Minibinder substitutions against pyridoxamine 5-phosphate oxidase

The target was pyridoxamine 5-phosphate oxidase from Bacteroidales.

Target sequence: MEKALAFLKEHTTVALATVENDSPKIRVFQIMKQEGTVFYFATNPKKEIYSQLQQNRHVEFLVMDGNISVRVAGEASLQVADDVAQEIYRNNPVLHRFHNTYRTIAYFSIVAEKIDYYDLGTSPITFESYSLI

Starting binder sequence: GKKEIEKELEKAEKKLNKLAERADEKSDNPWLAGKMLLRVAKAAERLAEGGRYKKLDKVLEKAEDIVELAINLKLKEAEQKLREVEKEAEKH

Folding the sequences together gives this model.
Amino acid sequence: MEKALAFLKEHTTVALATVENDSPKIRVFQIMKQEGTVFYFATNPKKEIYSQLQQNRHVEFLVMDGNISVRVAGEASLQVADDVAQEIYRNNPVLHRFHNTYRTIAYFSIVAEKIDYYDLGTSPITFESYSLI
Amino acid sequence: GKKEIEKELEKAEKKLNKLAERADEKSDNPWLAGKMLLRVAKAAERLAEGGRYKKLDKVLEKAEDIVELAINLKLKEAEQKLREVEKEAEKH
Repeated sequence: MEKALAFLKEHTTVALATVENDSPKIRVFQIMKQEGTVFYFATNPKKEIYSQLQQNRHVEFLVMDGNISVRVAGEASLQVADDVAQEIYRNNPVLHRFHNTYRTIAYFSIVAEKIDYYDLGTSPITFESYSLI
Repeated sequence: GKKEIEKELEKAEKKLNKLAERADEKSDNPWLAGKMLLRVAKAAERLAEGGRYKKLDKVLEKAEDIVELAINLKLKEAEQKLREVEKEAEKH
């Protein structure tokens, strides 16, 4: 599991999947903070992803670089601790381009339930799956 | 002088803020365009402080292209243009 977590720290632009009325929705998104197997993101209340997460907390995200890919399945929460929200705002200058205060940003966390690690560059191909529930 | 540099930086910041607003309106993930705009802002600051105002105007025009590319997820092309902007600002 450490290889997968290290890979995610180095590759923070992910494809993030959510559900809207039984349909998958996907977009490219940014991991703003990683704390063990908890991953934090930022959006705002006007975006479709915000209402999607309000209605269905089940999510997955994936990132690939070369022969290695990592997939995380888990559940989202829109309730992020205030000190974590302030830390993310402080540590990610891009957020200041759009928001004058951390209070107008909708942060969410994803608590991982399963992490899959693939390496197509090994013989045989590496696949490791870690259940956290 | 100082006042001219401040005037040019204010003009640049206003334009960059408009581009950020467009990225926020047109994409689910404005953070990628936003990160690129932070790098453009640093290049713009260097050019303004160096008195290179014609080059600054060109950089701000390229910023529009970079944001459009980022909105359309043409990220390698956006990054290439952004690196050209940064390289030009580092001259002198």

Nothing was measured in the lab, and all structures and effects on binding were computed predictions.

Design 1 introduced L16A into the starting binder, which served as the first reference. The predicted effect on affinity was detrimental. Leucine and alanine at this site in the binder's first helix both only grazed target R97, so the contacts did not explain the loss. Leucine may have helped support the binder's own fold.

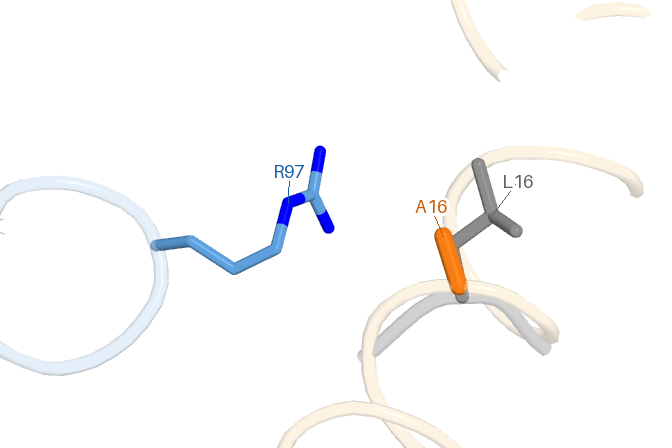
L16A beside target R97, with the old side chain in gray, the new one in orange and target residues in blue. Throughout, dashed lines are the polar contacts of just the one model drawn; the text follows the consensus of the predictions, so the two can differ.

Design 2 combined W31Y and L32I in the second helix, and was a predicted improvement for binding. Binder W31 had rested against target Q30, M32, A42, L95 and F98, hydrogen bonding to the A42 backbone. Tyrosine gave up that bond and Q30, but reached target V94 and hydrogen bonded to H99. A ring with a polar tip plausibly suited this largely nonpolar pocket bordered by histidine. Binder I32 kept target V28 and Q30 while losing T13, and binder N29 no longer leaned on V28. Neither substitution could be credited alone, and both entered the new reference.

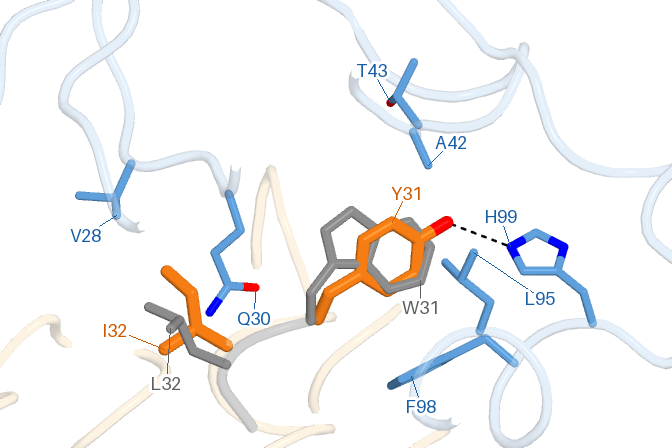
W31Y and L32I with target V28, Q30, A42, L95, F98 and H99.

Design 3, with K35N and L69D, was evaluated for binding, and the prediction was favorable. Binder K35 had lain against target V94, and the shorter asparagine kept that contact while adding a hydrogen bond to target Q30. Position 69, in the third helix, had no lasting target contact before or after. The new bond was a possible explanation, though an indirect effect of D69 could not be excluded. This design became the reference.

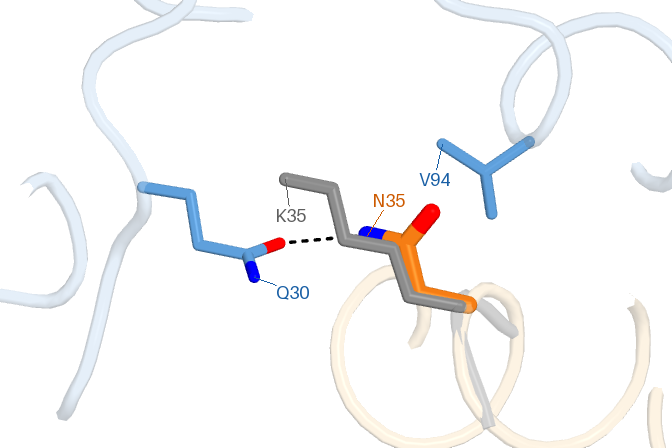
K35N with target Q30 and V94.

Design 4 carried N29R and L73R, and was predicted to bind far less strongly than the reference. Both sites lay in binder loops. N29 had hydrogen bonded to the backbone of target V28 and touched F29, while L73 had rested on V28. The variant could not be placed on the target with confidence, so its contacts were unknown. Long, charged arginines may have fitted poorly against this strand.

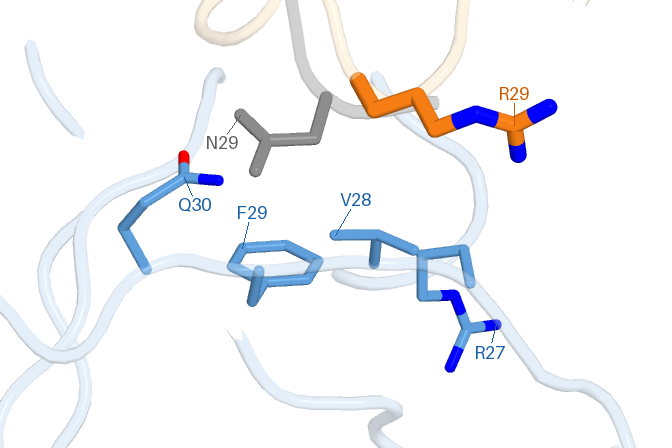
N29R with target R27, V28, F29 and Q30.

Design 5 made the single substitution Y31D, and its computed effect on affinity was strongly detrimental. Aspartate retained target M32 and V94 but lost A42, L95, F98 and H99, including the hydrogen bond. Binder I32 regained target T13, evidently without compensating. The likely problem was a short, charged side chain in a pocket that an aromatic ring had filled.

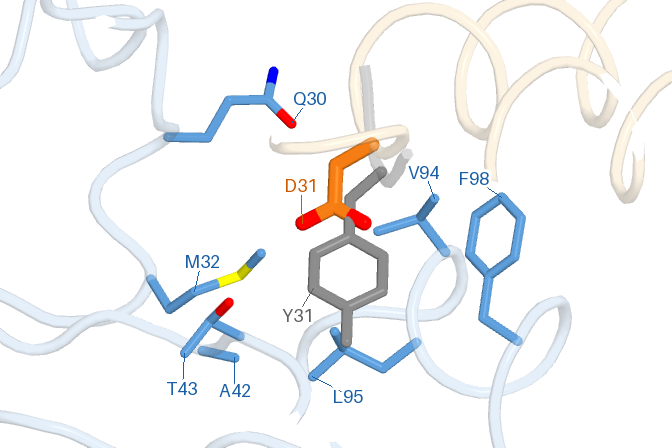
Y31D with target M32, A42, V94, L95 and F98.

In design 6, A20Q together with D28Y was a large predicted setback. Binder A20, in the first helix, had sat against target R97 and F98. Glutamine kept both and hydrogen bonded to the side chain and backbone of R97, which binder L38 now touched too. In the binder loop, Y28 stayed against target R27 and removed a like-charge pairing with target E48. These apparent gains did not explain the result, although the larger side chains may have strained the fit.

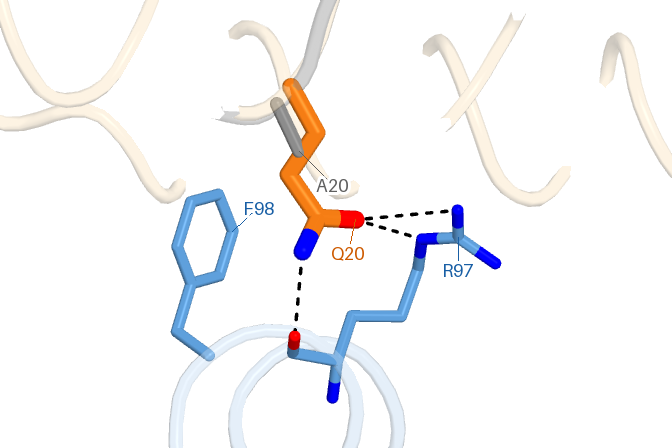
A20Q with target R97 and F98.

For design 7, with D24K and L73I, the predicted call was strongly unfavorable. Binder D24, in the first helix, had formed a salt bridge with target K47. Lysine kept the backbone hydrogen bond to K47 and the contact with target F98, but replaced attraction with a like charge, a plausible cause of the loss. Binder I73 still touched target V28. Nearby, binder N29 lost its bond to the V28 backbone, and binder D28 was no longer close to target E48.

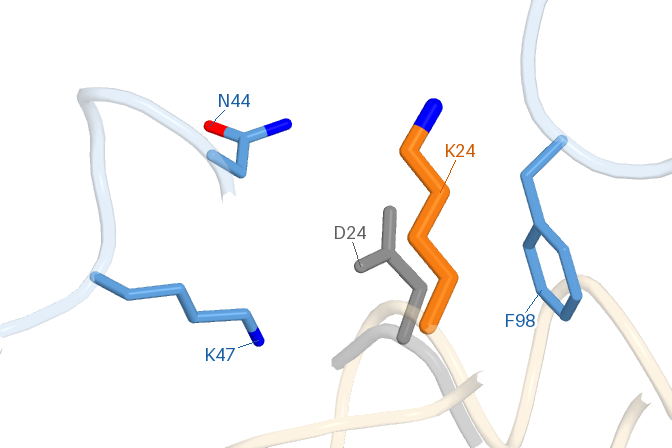
D24K with target N44, K47 and F98.

Design 8, the I32A variant, appeared in the prediction to bind less strongly than the reference. Binder I32 had nestled against target V28 and Q30, whereas alanine made only a backbone hydrogen bond to Q30. This suggested that the strand needed more nonpolar surface than a methyl group could supply.

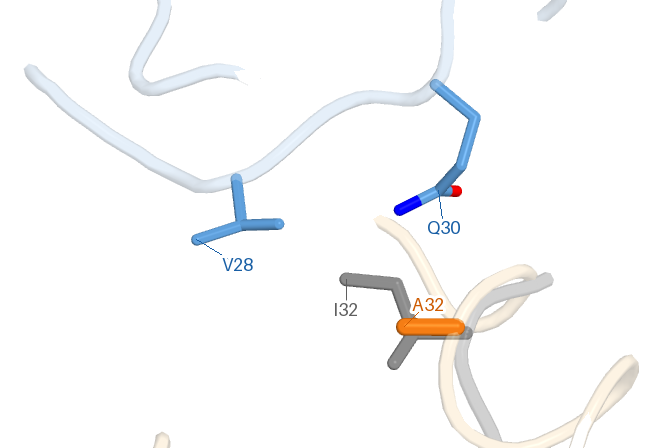
I32A with target V28 and Q30.

Design 9 paired L16A with Y31L, and the expected effect on affinity was detrimental. Binder L31 preserved contact with target M32, V94, L95 and F98, but reached neither A42 nor H99 and could not replace tyrosine's hydrogen bond. Binder A16 again only skimmed target R97. Because L16A had already been unfavorable alone, the cost of leucine at position 31 remained uncertain.

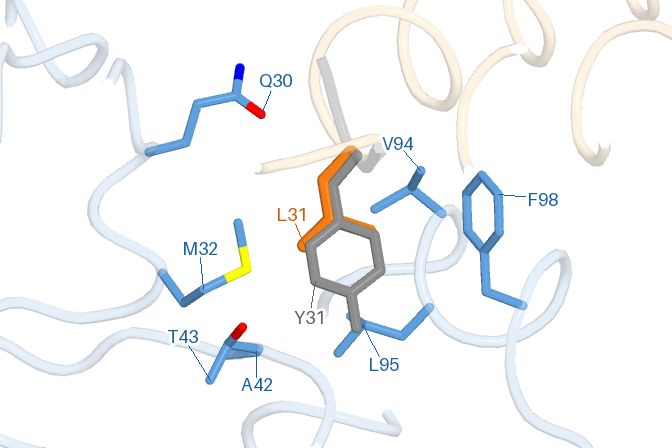
Y31L with target M32, A42, V94, L95 and F98.

Design 10 introduced E13R and Y31V, a major setback for predicted binding. Binder E13, in the first helix, had formed a salt bridge with target R97, while arginine found no stable partner. Binder V31 touched target Q30, M32 and V94 but lost A42, L95, F98 and H99, and binder I32 lost Q30. Both the charge reversal and the underfilled pocket could have contributed.

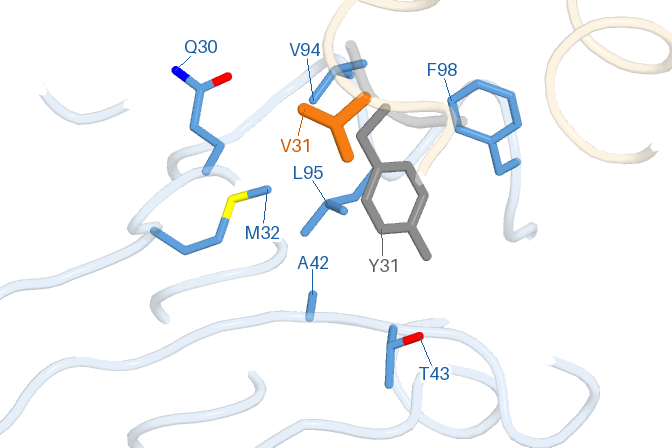
Y31V with target Q30, M32, A42, V94, L95 and F98.

Design 11 was evaluated with D24H and D28Q, and the prediction was strongly unfavorable. Binder H24 kept target F98 and the backbone bond to K47, and added contact with N44, but the salt bridge was gone. Binder Q28 remained against target R27 without the like charge near E48. Any relief from that repulsion seemed insufficient to offset the removal of these acidic side chains.

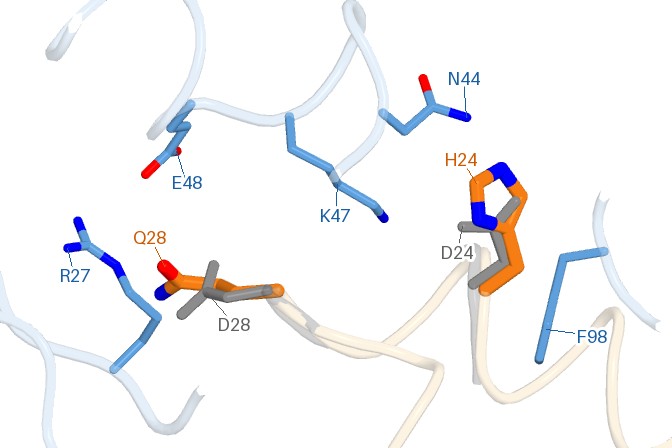
D24H and D28Q with target R27, N44, K47, E48 and F98.

Design 12, carrying N35E, was predicted to bind about as strongly as the reference. Glutamate stayed against target V94 but lost the hydrogen bond to Q30. Binder N29 picked up a bond to Q30, perhaps compensating, while binder I32 lost contact with it. A direct bond from position 35 therefore seemed dispensable. The reference kept N35.

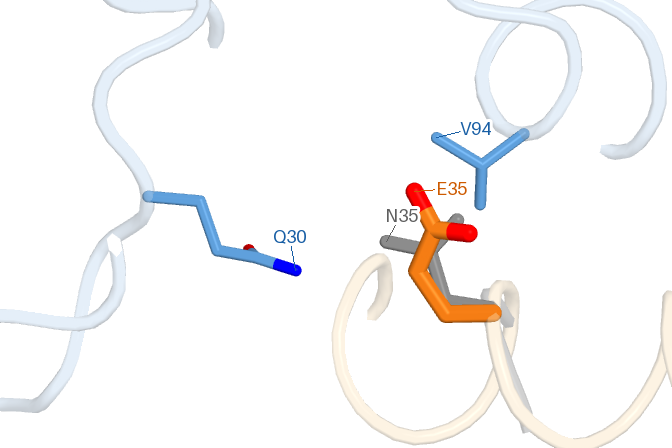
N35E with target Q30 and V94.

Design 13 combined D28Y and L37M, with a detrimental computed effect on affinity. As before, binder Y28 lay against target R27 and removed the like charge near E48. In the second helix, binder L37 had only brushed target R97, and methionine brushed both R97 and F98. The contacts offered no clear reason for the decline.

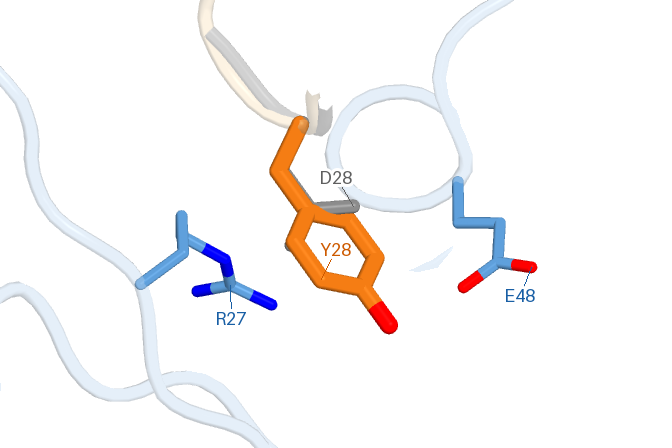
D28Y with target R27 and E48.

In design 14, N35I was a predicted setback for binding. Isoleucine touched target Q30 and V94 but could not hydrogen bond through its side chain. Binder I32 lost Q30, and binder D28 traded its close packing against target R27 for a salt bridge. Since glutamate had been tolerated without the Q30 bond, position 35 may have preferred a polar side chain, or disfavored branching close to the helix backbone.

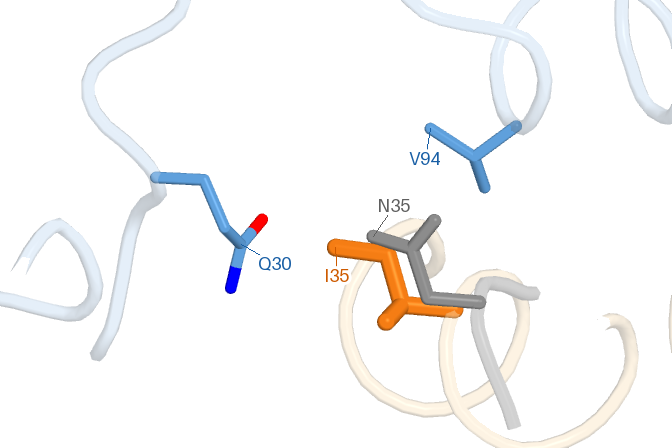
N35I with target Q30 and V94.

For design 15, L38E, the predicted call was favorable. Binder L38, in the second helix, had rested on target P93 and V94. Glutamate gave up P93, kept V94 and formed a salt bridge with target R97, while binder P30 gained contact with target K47. Glutamate probably suited the site because its methylene groups could lie against valine as its carboxylate reached arginine. This design became the reference.

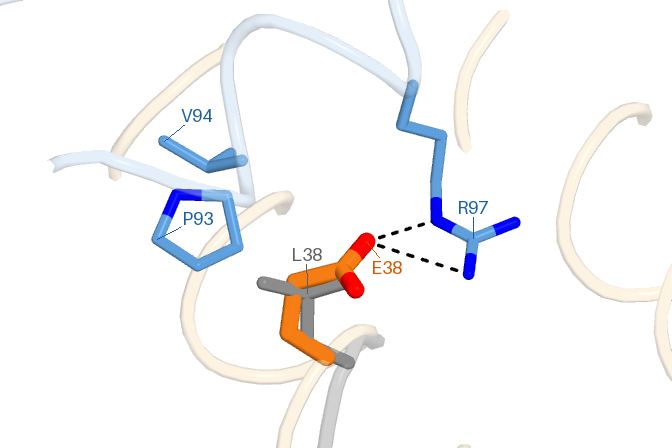
L38E with target P93, V94 and R97.

Design 16, with D24M and I32W, was modelled as binding far less strongly than the reference. Binder M24 touched target N44 and F98 and kept the backbone bond to K47, but lost the salt bridge. Binder P30 also lost K47. In this reference, binder I32 touched target V28, F29 and Q30, whereas tryptophan met only V28. The missing charge, an oversized ring or both may have been responsible.

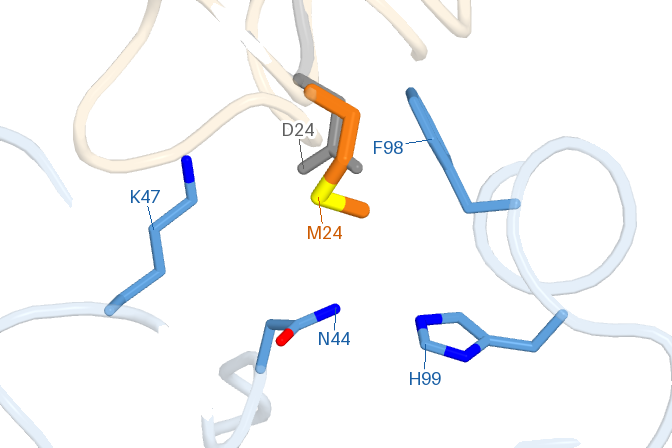
D24M with target N44, K47, F98 and H99.

Design 17 brought together N29Y and Y31N, and the expected effect on affinity was strongly detrimental. Binder Y29 spread across target V28, F29 and Q30 but lacked the hydrogen bond to the V28 backbone. Binder N31 retained only target V94 and F98, and binder E38 lost V94. The result was consistent with a need for bulk at position 31, although the loop substitution may have shared the blame.

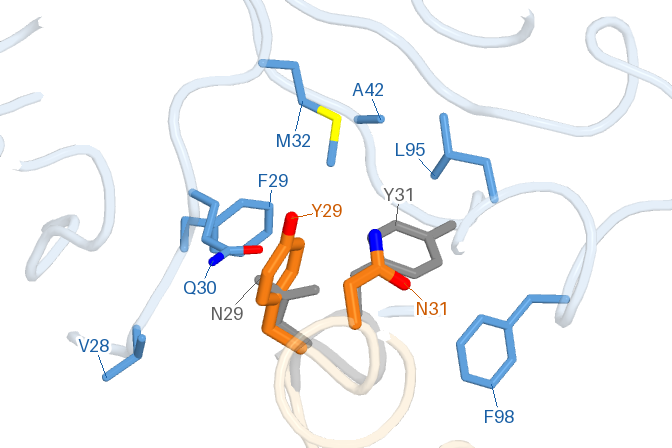
Y31N and N29Y with target V28, F29, Q30, M32, A42, L95 and F98.

In design 18, L16H with D24Q was a setback for predicted binding. Binder H16, like leucine, scarcely met target R97. Binder Q24 kept target F98 and the backbone bond to K47, but its neutral amide could not form the salt bridge, a likely contributor. Binder N29 lost its bond to target V28, binder P30 lost K47, and binder D28 no longer sat near target E48.

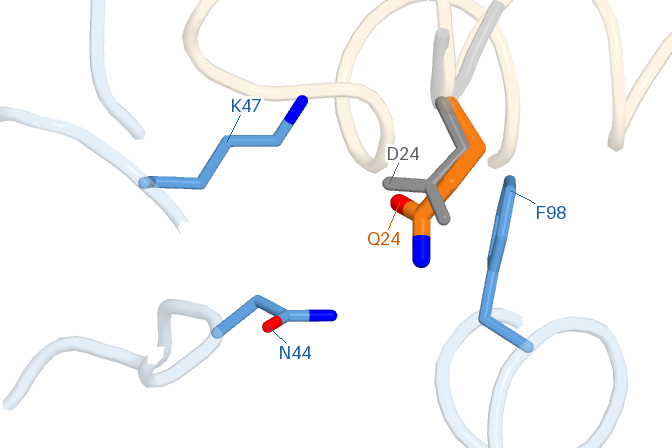
D24Q with target N44, K47 and F98.

Design 19 was evaluated with L16I and E38S, and the prediction was unfavorable. Binder I16 remained at the fringe of target R97. Binder S38 hydrogen bonded to R97 but lost the salt bridge and the contact with target V94, while binder N17 lost its bond to R97 and binder P30 lost target K47. Serine was probably a poor stand-in for the longer, charged glutamate, though L16I may also have mattered.

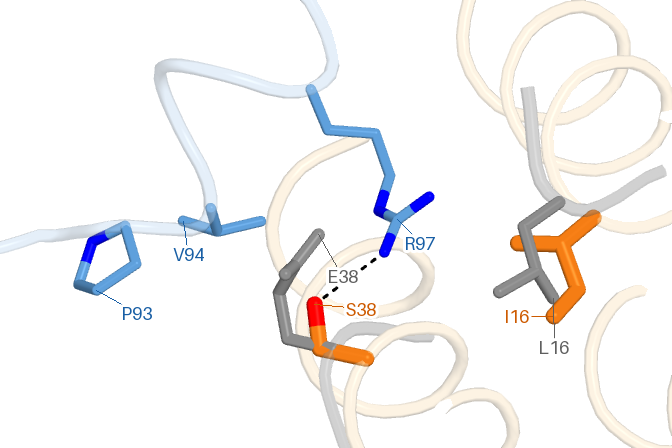
E38S and L16I with target P93, V94 and R97.

Design 15 was the best overall, carrying W31Y, L32I, K35N, L38E and L69D. It had a confidently modelled interface and was predicted to bind far better than the starting binder.

Final binder sequence: GKKEIEKELEKAEKKLNKLAERADEKSDNPYIAGNMLERVAKAAERLAEGGRYKKLDKVLEKAEDIVEDAINLKLKEAEQKLREVEKEAEKH

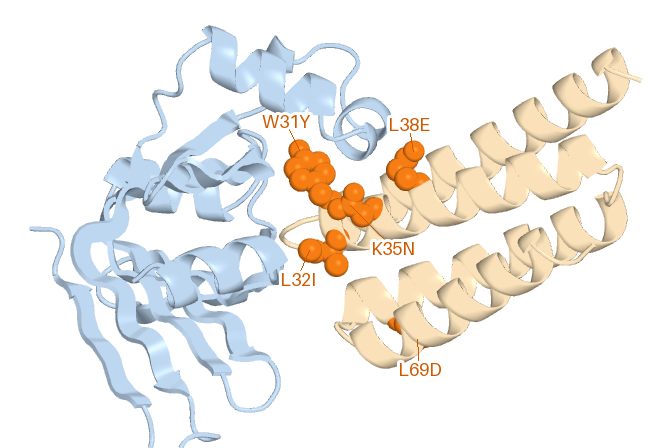
The final complex, with the target in pale blue, the binder in pale orange and side chains that differ from the start as orange spheres.

Overall, the predictions favored an aromatic side chain at binder position 31, with tyrosine filling the pocket of target M32, A42, V94, L95 and F98 and bonding to H99. They also favored a medium-sized hydrophobic residue at 32, against target V28 to Q30, and a polar residue such as asparagine or glutamate at 35. Around this core, the preferred binder offered acids to the target's basic residues: E13 and E38 to R97, and D24 to K47. Binder N17, S27 and N29 supplied hydrogen bonds, while A20 and P30 lay against target F98.

The predictions argued against smaller side chains at binder position 31, alanine or tryptophan at 32, isoleucine at 35, and removing the acids that formed salt bridges. Designs that replaced binder L16, A20, D28 or N29 also fared worse, even where contacts appeared to improve. Much of this evidence, including all of it for D24, came from paired substitutions, so it was less certain than the isolated effects at positions 16, 31, 32, 35 and 38.